# Editing a nanobody against a Bdellovibrionota ferredoxin subunit

The target was a non-heme iron oxygenase ferredoxin subunit from Bdellovibrionota.

Target sequence: MEYKVARVDQVEPGSCLAVNAGDFELVLFCHADGSYSALEDCCSHADVQLSLGTFENGEIECVAHGARFDARTGKALCMPAVKAVASYQVKIVDQDIFIVLPN

Starting nanobody, numbered sequentially rather than by an antibody scheme: DVQLVESGGGLVQPGGSLRLSCAYSGSTIGIFSFDWYRQAPGKERELVAGIWYVAAENADSTNYADSVKGRFTISRDSAKNTVYLQMNSLKPEDTAVYYCNADKRLRGRRYDYWGQGTQVTVSS

Predicted structure:
């Protein structure tokens, strides 16, 4: 399933945006190079939204305990090790941003 | 819904190797990751390694606890419905029950499935 979650002018390079795609709560990243990625908006280390954290240099840092994740892959980059977060494909059609979810 | 069965545990001397297997069956639609955890006596369960597919890279990505980096390797064989943990250069500190976990995301819901665990004992 593909869900329109935002328009390109709603998220600037270097920032992220909390979005909903169906029943999924996600965070959409716009990277410094203008490319996009999306992760589930829930830190695997703590039950808090990743979108509330600090997005810098392709990494999102959770406000709780400082867990850091690769914003493209969901890979945990911190110590101690924590579970990865789910990542989702992002598609751009004209000015619309879509996220692809499993059915 | 998803069943996980670990095998390959046992008693091994320090410096030895073991390969753990996690056979999975049932509905796998929506599984985002497989992970290995371990729990030593008197300690909390801790993540050892994880494997998940990253669509942007069209490839699996992996993650490891610092204590096992360079010694342990997680992999999977989707044709055999099996996830592996290759454990080399084993230390007494690696003694624990090892658990396989599947993390499933389906229709906005999150599900964790766990195996029964397999004991690994590293003793001189």
């Amino acid at each position: 399933m593909e869900y329109k979650v935002a328009r390109v002018d709603q998220v600037e390079p270097g920032s992220c945006l909390a979005v909903n795609a169906g029943d999924f709560e996600l965070v959409l990243f716009c990277h410094a190079d203008g490319s996009y990625s999306a992760l589930e908006d829930c830190c695997s280390h703590a039950d808090v939204q990743l979108s509330l954290g600090t997005f810098e240099n392709g990494e999102i840092e959770c406000v709780a305990h400082g867990a850091r994740f690769d914003a493209r892959t969901g890979k945990a980059l911190c110590m101690p090790a924590v579970k990865a977060v789910a990542s989702y494909q992002v598609k751009i059609v004209d000015q619309d941003i879509f996220i692809v979810l499993p059915n | 819904d998803v069943q996980l069965v670990e095998s390959g545990g046992g008693l091994v001397q320090p410096g030895g190797s073991l390969r753990l297997s996690c056979a999975y069956s049932g509905s796998t639609i929506g599984i985002f990751s497989f992970d290995w955890y371990r729990q030593a006596p008197g300690k909390e369960r801790e993540l050892v390694a994880g494997i998940w597919y990253v669509a942007a890279e069209n490839a699996d990505s992996t993650n490891y606890a610092d204590s096992v980096k360079g010694r342990f390797t997680i992999s999977r064989d989707s044709a055999k419905n099996t996830v592996y943990l290759q454990m080399n250069s084993l230390k007494p500190e690696d003694t624990a029950v090892y658990y396989c976990n599947a993390d499933k995301r389906l229709r906005g819901r999150r599900y964790d499935y766990w195996g029964q665990g397999t004991q690994v004992t590293v003793s001189s």

Every structure and binding outcome here was computed, and none was measured by experiment.

## Trial 1

The edits V54->E (CDR2) and D103->W (CDR3) were made on the starting binder, the first baseline. V54 had rested against target T73, and D103 had formed a salt bridge with target K83.

The predicted loss was large, and the variant could not be placed reliably. Losing the charge pair or putting a carboxylate at a nonpolar contact could each have been responsible.

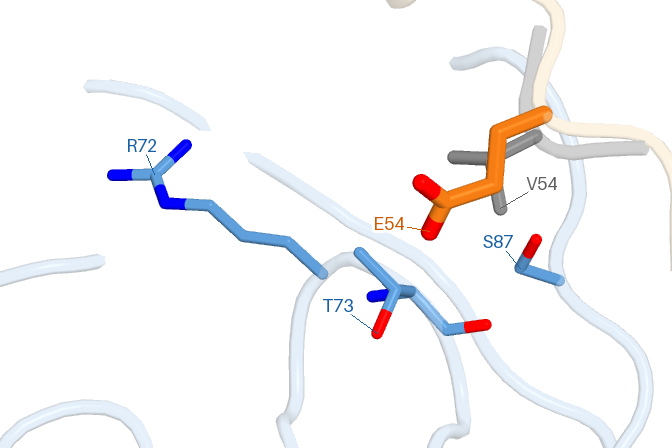
V54->E overlaid on the baseline pose near target R72, T73 and S87, with the old side chain gray, the new one orange and target residues blue. Throughout, dashed lines are the polar contacts of just the one model drawn; only those that persist from model to model count as bonds in the text.

## Trial 2

A55->H (CDR2) was paired with G108->L (CDR3). A55 had lain against target Q89, while G108 had only grazed target D23 and F24.

The pair was predicted to be deleterious, and the binding geometry became uncertain. Both edits added bulk, which may have crowded the interface or restricted a loop.

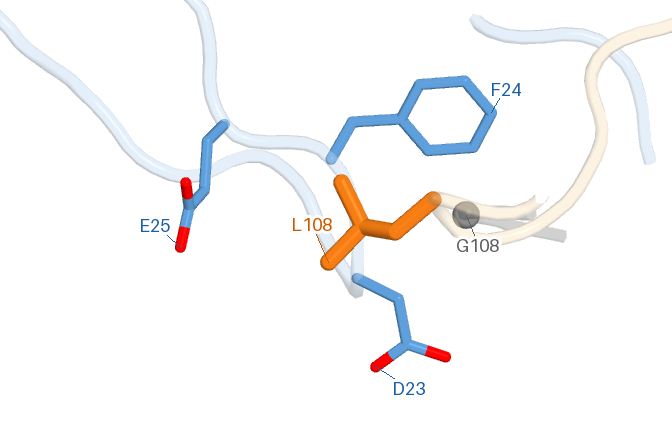
G108->L beside target D23, F24 and E25.

## Trial 3

R110->Q and D112->T removed two CDR3 charges. R110 had bridged to target E40 and contacted C42, and D112 had bridged to target K83.

The change was predicted to be neutral, so the baseline stayed. Q110 and T112 hardly reached those charged partners, and binder F32 left target A84 and V85. A new backbone hydrogen bond from binder A55 to target S87, and contact between binder R105 and target F24, may have compensated.

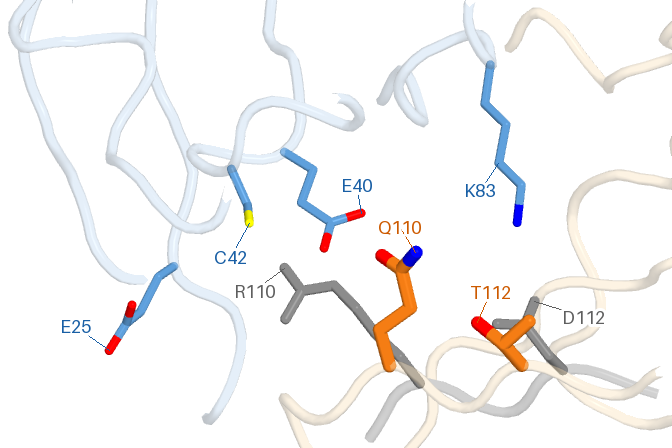
R110->Q and D112->T with target E25, E40, C42 and K83.

## Trial 4

W52->I and E57->L in CDR2 accompanied R110->T in CDR3. W52 had hydrogen-bonded to the backbone of target T73 and leaned on K75 and A84. E57 had brushed target T73, and R110 had engaged target E40 and C42.

This variant was predicted to bind far worse and had no dependable pose. With R110 already replaced once at no net cost, W52 was a plausible suspect: isoleucine lacks both the broad indole ring and its hydrogen-bond donor.

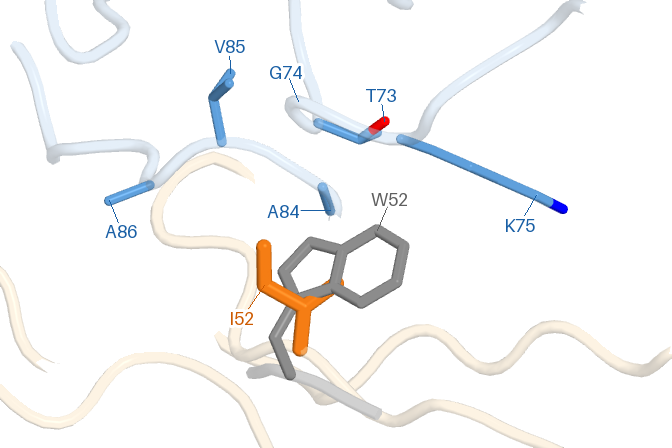
W52->I near target T73, G74, K75 and A84 to A86.

## Trial 5

The edits were F32->S (CDR1), R107->L and G108->Y (both CDR3). F32 had covered target A84, V85 and A86. The other two had skimmed target D23 and F24, with R107 also near N103.

Predicted binding was about the same, and the edits were dropped. S32 hydrogen-bonded to target E40 and still met A86, L107 met target D23, and Y108 lay against target E25. Binder Y53 and A55 gained backbone hydrogen bonds to target S87, but binder D103 lost its salt bridge. Gains and losses apparently cancelled.

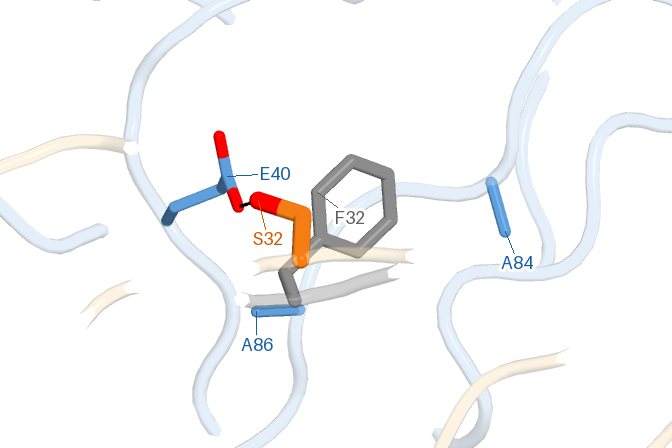
F32->S near target E40, A84 and A86, with the old binder overlaid on the new pose.

## Trial 6

R105->H and L106->E changed neighbors in CDR3. R105 had formed a salt bridge with target E40, and L106 had been in marginal contact with target F24 and N103.

By the model, the variant was less likely to bind, and its placement was unclear. Histidine, shorter and mostly uncharged, may have lost the hold on E40 without supplying a substitute.

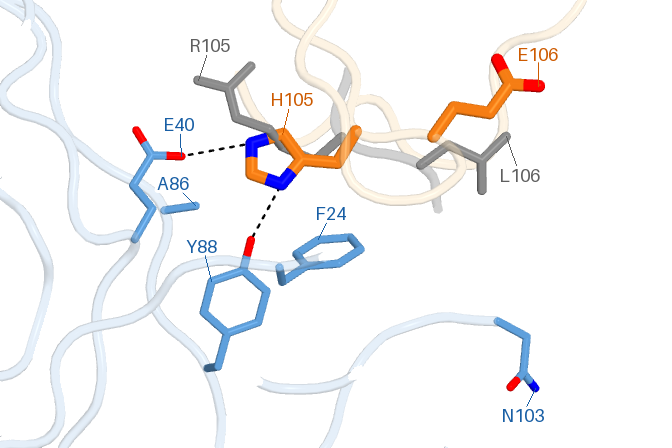
R105->H and L106->E near target F24, E40, Y88 and N103.

## Trial 7

V54->Q (CDR2) came with R105->D and R107->D (CDR3). V54 had touched target T73, R105 had paired with target E40, and R107 had grazed target D23, F24 and N103.

The set was predicted to be strongly deleterious, leaving no trustworthy pose. Two new carboxylates facing the target's acidic D23 and E40 probably caused repulsion, though Q54 may have contributed.

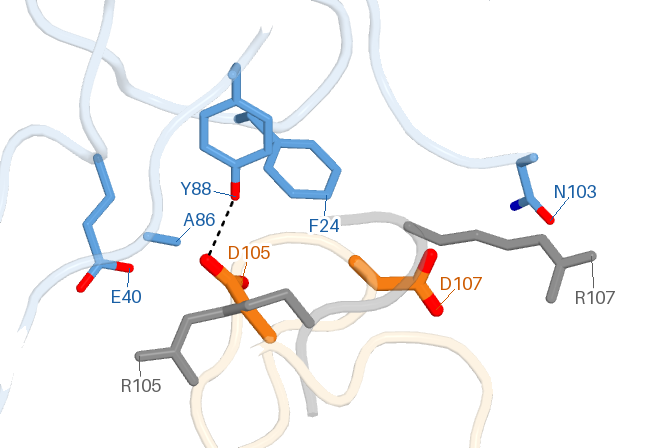
R105->D and R107->D near target F24, E40, Y88 and N103.

## Trial 8

F32->Y (CDR1) was combined with L106->P (CDR3). F32 had sat over target A84 to A86, while L106 had scarcely reached target F24 and N103.

The result was a predicted loss with an unresolved pose. The added hydroxyl may have fitted poorly, or proline may have bent CDR3 unfavorably.

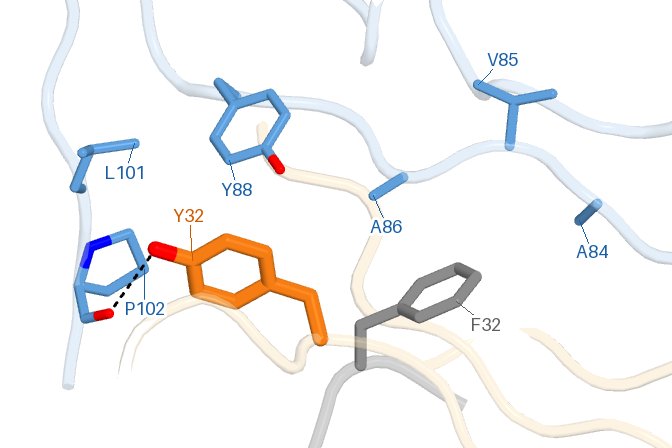
F32->Y near target A84, V85, A86 and Y88.

## Trial 9

F32->L (CDR1), R105->K and D112->E (both CDR3) each kept the residue's general character. F32 had contacted target A84 to A86, and R105 and D112 had bridged to target E40 and K83, respectively.

The variant was predicted to bind worse and could not be docked with confidence. Shape and reach may have mattered beyond charge and hydrophobicity, but no contacts were available to confirm this.

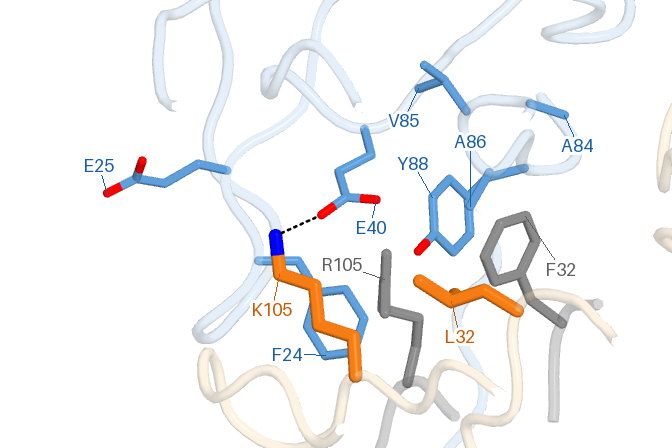
R105->K and F32->L near target F24, E40 and A84 to A86.

## Trial 10

N101->Q, R105->Y and G108->S all lay in CDR3. N101 had hydrogen-bonded to target K83, R105 had paired with target E40, and G108 had skimmed target D23 and F24.

This was a large predicted gain, and all three edits entered the baseline. Q101 kept the K83 bond. Y105 settled against target F24 and E40 and hydrogen-bonded to the E25 backbone, while S108 bonded to the backbones of target D23 and E25. Binder Y53 and A55 added backbone hydrogen bonds to target S87. Hydroxyl groups seemed to suit the exposed backbone around the F24 to L26 strand, though no edit was tested alone.

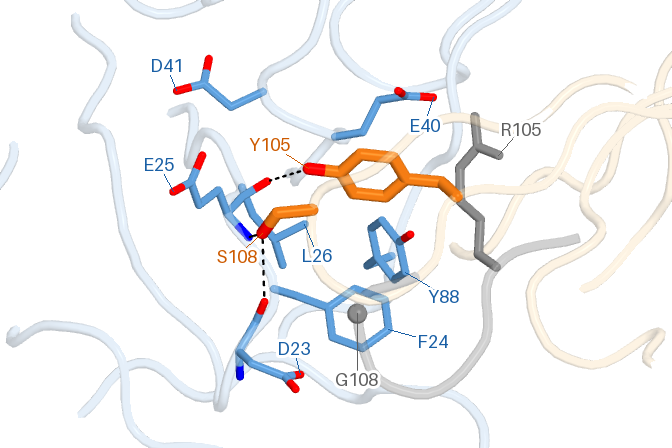
R105->Y and G108->S with target D23 to L26, E40 and Y88.

## Trial 11

Q101->Y, S108->W and R110->W put three aromatics into CDR3. Q101 had bonded to target K83, and S108 to the target's D23 and E25 backbone. R110 had bridged to target E40, touched S44 and hydrogen-bonded to the A84 backbone.

The model made this variant far less likely to bind and found no settled pose. The large rings probably disrupted a closely fitted polar network.

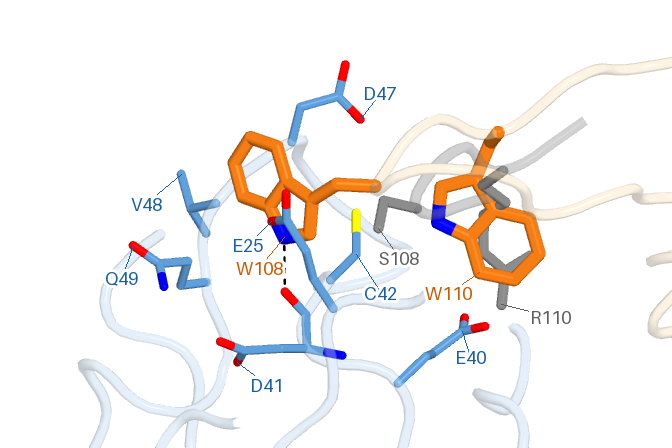
S108->W and R110->W near target E25, E40, D41 and C42.

## Trial 12

The edits were F32->M (CDR1), Y53->L (CDR2) and Y105->F (CDR3). F32 had rested on target V85 and A86, and the Y53 backbone had bonded to target S87. Y105 had contacted target F24, E40 and the E25 backbone.

A large predicted loss followed, with the pose in doubt. Phenylalanine lacks the hydroxyl that presumably bonded to E25, but the two lost aromatic rings could also explain the result.

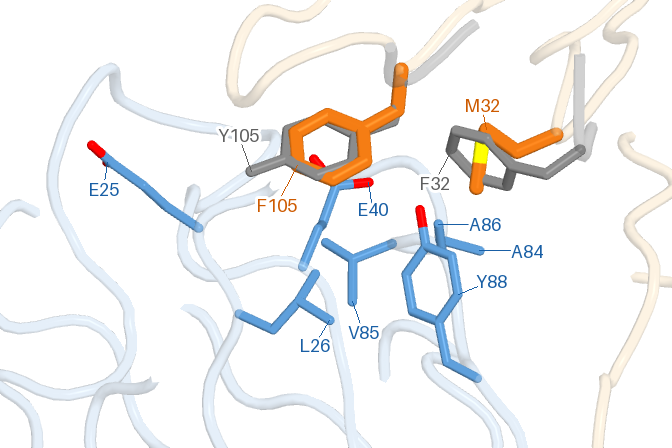
Y105->F and F32->M near target E25, E40, V85 and A86.

## Trial 13

I29->L and F32->P (CDR1) were joined by D103->S (CDR3). I29 had brushed target N103, F32 had covered target V85 and A86, and binder D103 had bridged to target K83.

Binding was predicted to be much worse. L29 met target N103, P32 kept only A86, and S103 hardly reached K83, which paired with binder D35 instead. Binder Y105 lost target F24 and its E25 backbone bond, so part of the cost may have come from disturbing an unedited residue.

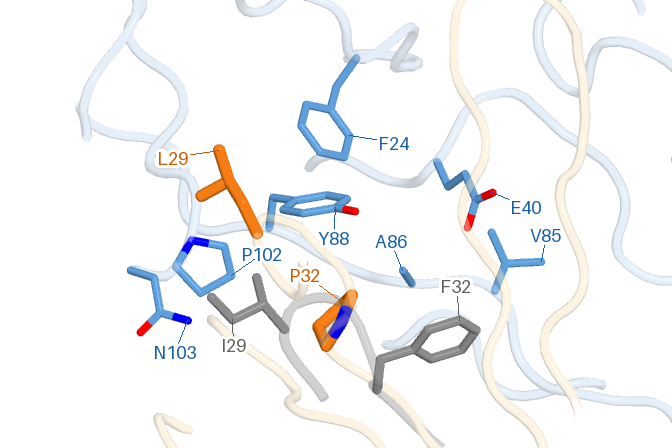
F32->P and I29->L near target F24, V85, A86 and N103.

## Trial 14

A55->V (CDR2) accompanied L106->I and R110->V (CDR3). A55 had nestled against target S87, Y88 and Q89, with a backbone bond to S87. L106 had touched target F24, and R110 had engaged target E40, S44 and A84.

The edits were predicted to be highly deleterious, and no reliable complex emerged. Like the earlier histidine, valine may have been too large at 55. The polar contacts of R110 were also beyond a valine.

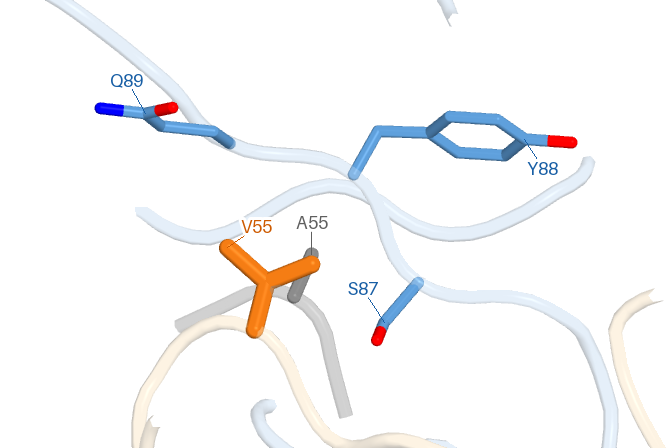
A55->V beside target S87, Y88 and Q89.

## Trial 15

V54->P (CDR2) came with D103->E and R107->H (CDR3). V54 had touched target T73, while D103 and R107 had formed salt bridges with target K83 and D23, respectively.

The predicted loss was large. P54 and E103 kept their predecessors' contacts, and H107 held D23 by a hydrogen bond instead. Binder Y53 lost its backbone bond to target S87, and A55 its close fit there. Proline may have distorted CDR2, although the weakened charge pairing at D23 was another candidate.

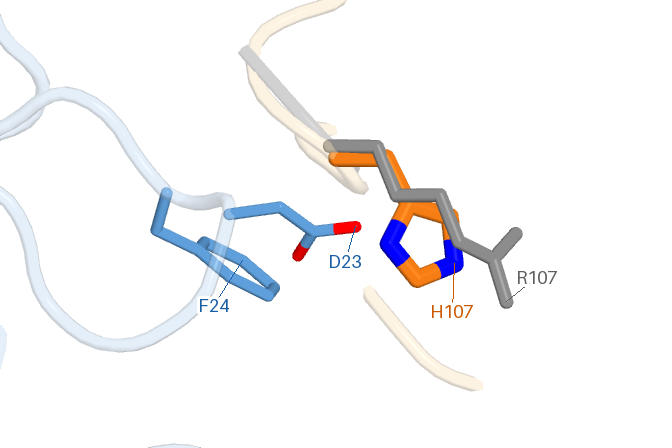
R107->H beside target D23 and F24.

## Trial 16

The single edit E57->D shortened a CDR2 side chain that had only grazed target T73.

It was predicted to be beneficial and joined the baseline. D57 formed a salt bridge with target R72, and binder Y105 gained contact with target Y88. Since the charge was unchanged, the shorter side chain probably positioned the carboxylate better.

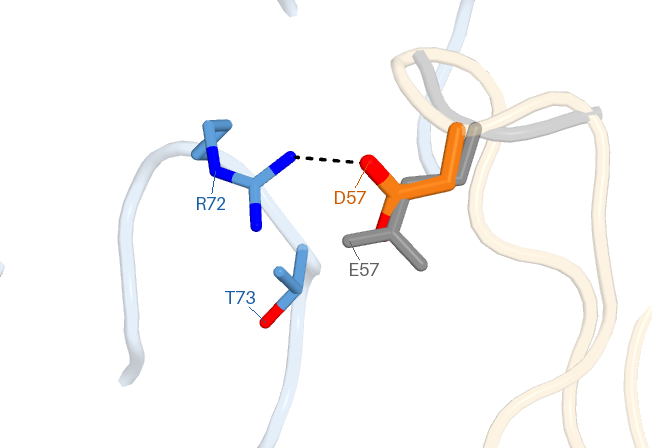
E57->D with target R72 and T73.

## Trial 17

Q101->N restored a starting residue, and K104->L changed another in CDR3. Q101 had hydrogen-bonded to target K83, whereas K104 had no consistent target partner.

The pair was predicted to bind far worse. N101 still bonded to K83, and L104 just brushed target F24. Binder Y105 exchanged target F24 for C42, and binder F32 exchanged target V85 for Y88. The local contacts did not explain the drop, which may have reflected a shift in the loops.

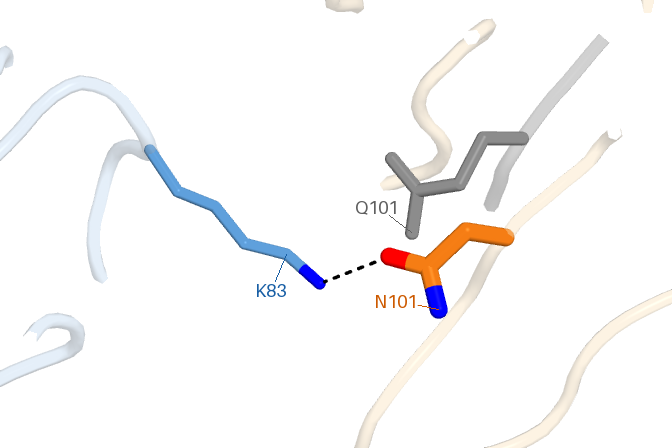
Q101->N beside target K83.

## Trial 18

D35->E (CDR1) was paired with L106->E (CDR3). D35 had scarcely reached target K83, and L106 had lain against target F24.

This was a predicted gain, and both edits were kept. The longer E35 rested against K83, while E106 largely withdrew from F24. Binder S108 lost its bonds to the target backbone, but binder R107 made a backbone-to-backbone hydrogen bond with target E25, and R110 fitted against target E40 and C42. Better reach toward K83 and a resettled CDR3 were both plausible causes. E106 had also appeared in the trial 6 loss, suggesting that context or its companion edit mattered.

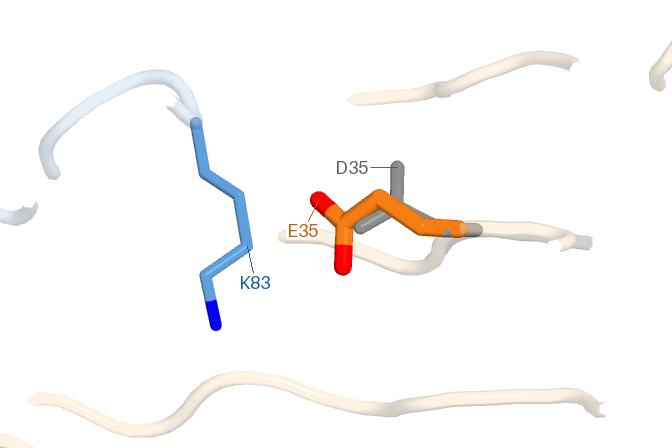
D35->E beside target K83.

## The final design and what the target favors

The best design came from trial 18 and carried D35->E, E57->D, N101->Q, R105->Y, L106->E and G108->S. It was predicted to bind far better than the start, with a confidently modelled interface.

Final sequence: DVQLVESGGGLVQPGGSLRLSCAYSGSTIGIFSFEWYRQAPGKERELVAGIWYVAADNADSTNYADSVKGRFTISRDSAKNTVYLQMNSLKPEDTAVYYCQADKYERSRRYDYWGQGTQVTVSS

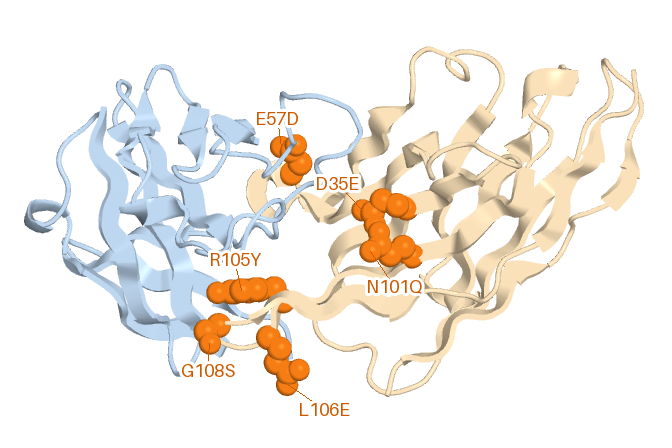
The whole final complex, with the target pale blue, the binder pale orange and side chains that differ from the start as orange spheres.

The predictions favored a CDR3 fitted along the target's D23 to E25 stretch, with tyrosine at binder 105 offering a ring to F24 and a hydrogen bond to the E25 backbone. Small, polar S108 lay alongside, and arginines at 107 and 110 faced target D23 and E40. Target K83 was best met by acidic binder residues E35, D103 and D112, although 110 and 112 tolerated neutral polar replacements early on. Restoring N101 alongside K104->L was costly in the model.

In CDR2, the model favored W52 and V54 around target T73, a small A55 with backbone bonds from 53 and 55 to target S87, and aspartate at 57 for target R72. In CDR1, F32 covered target V85 and A86.

The predictions argued against larger residues at 55, prolines in these loops, acids at 105 and 107, and piling aromatics into CDR3. Only D57 was tested alone, so the other preferences remain inferences from combined edits.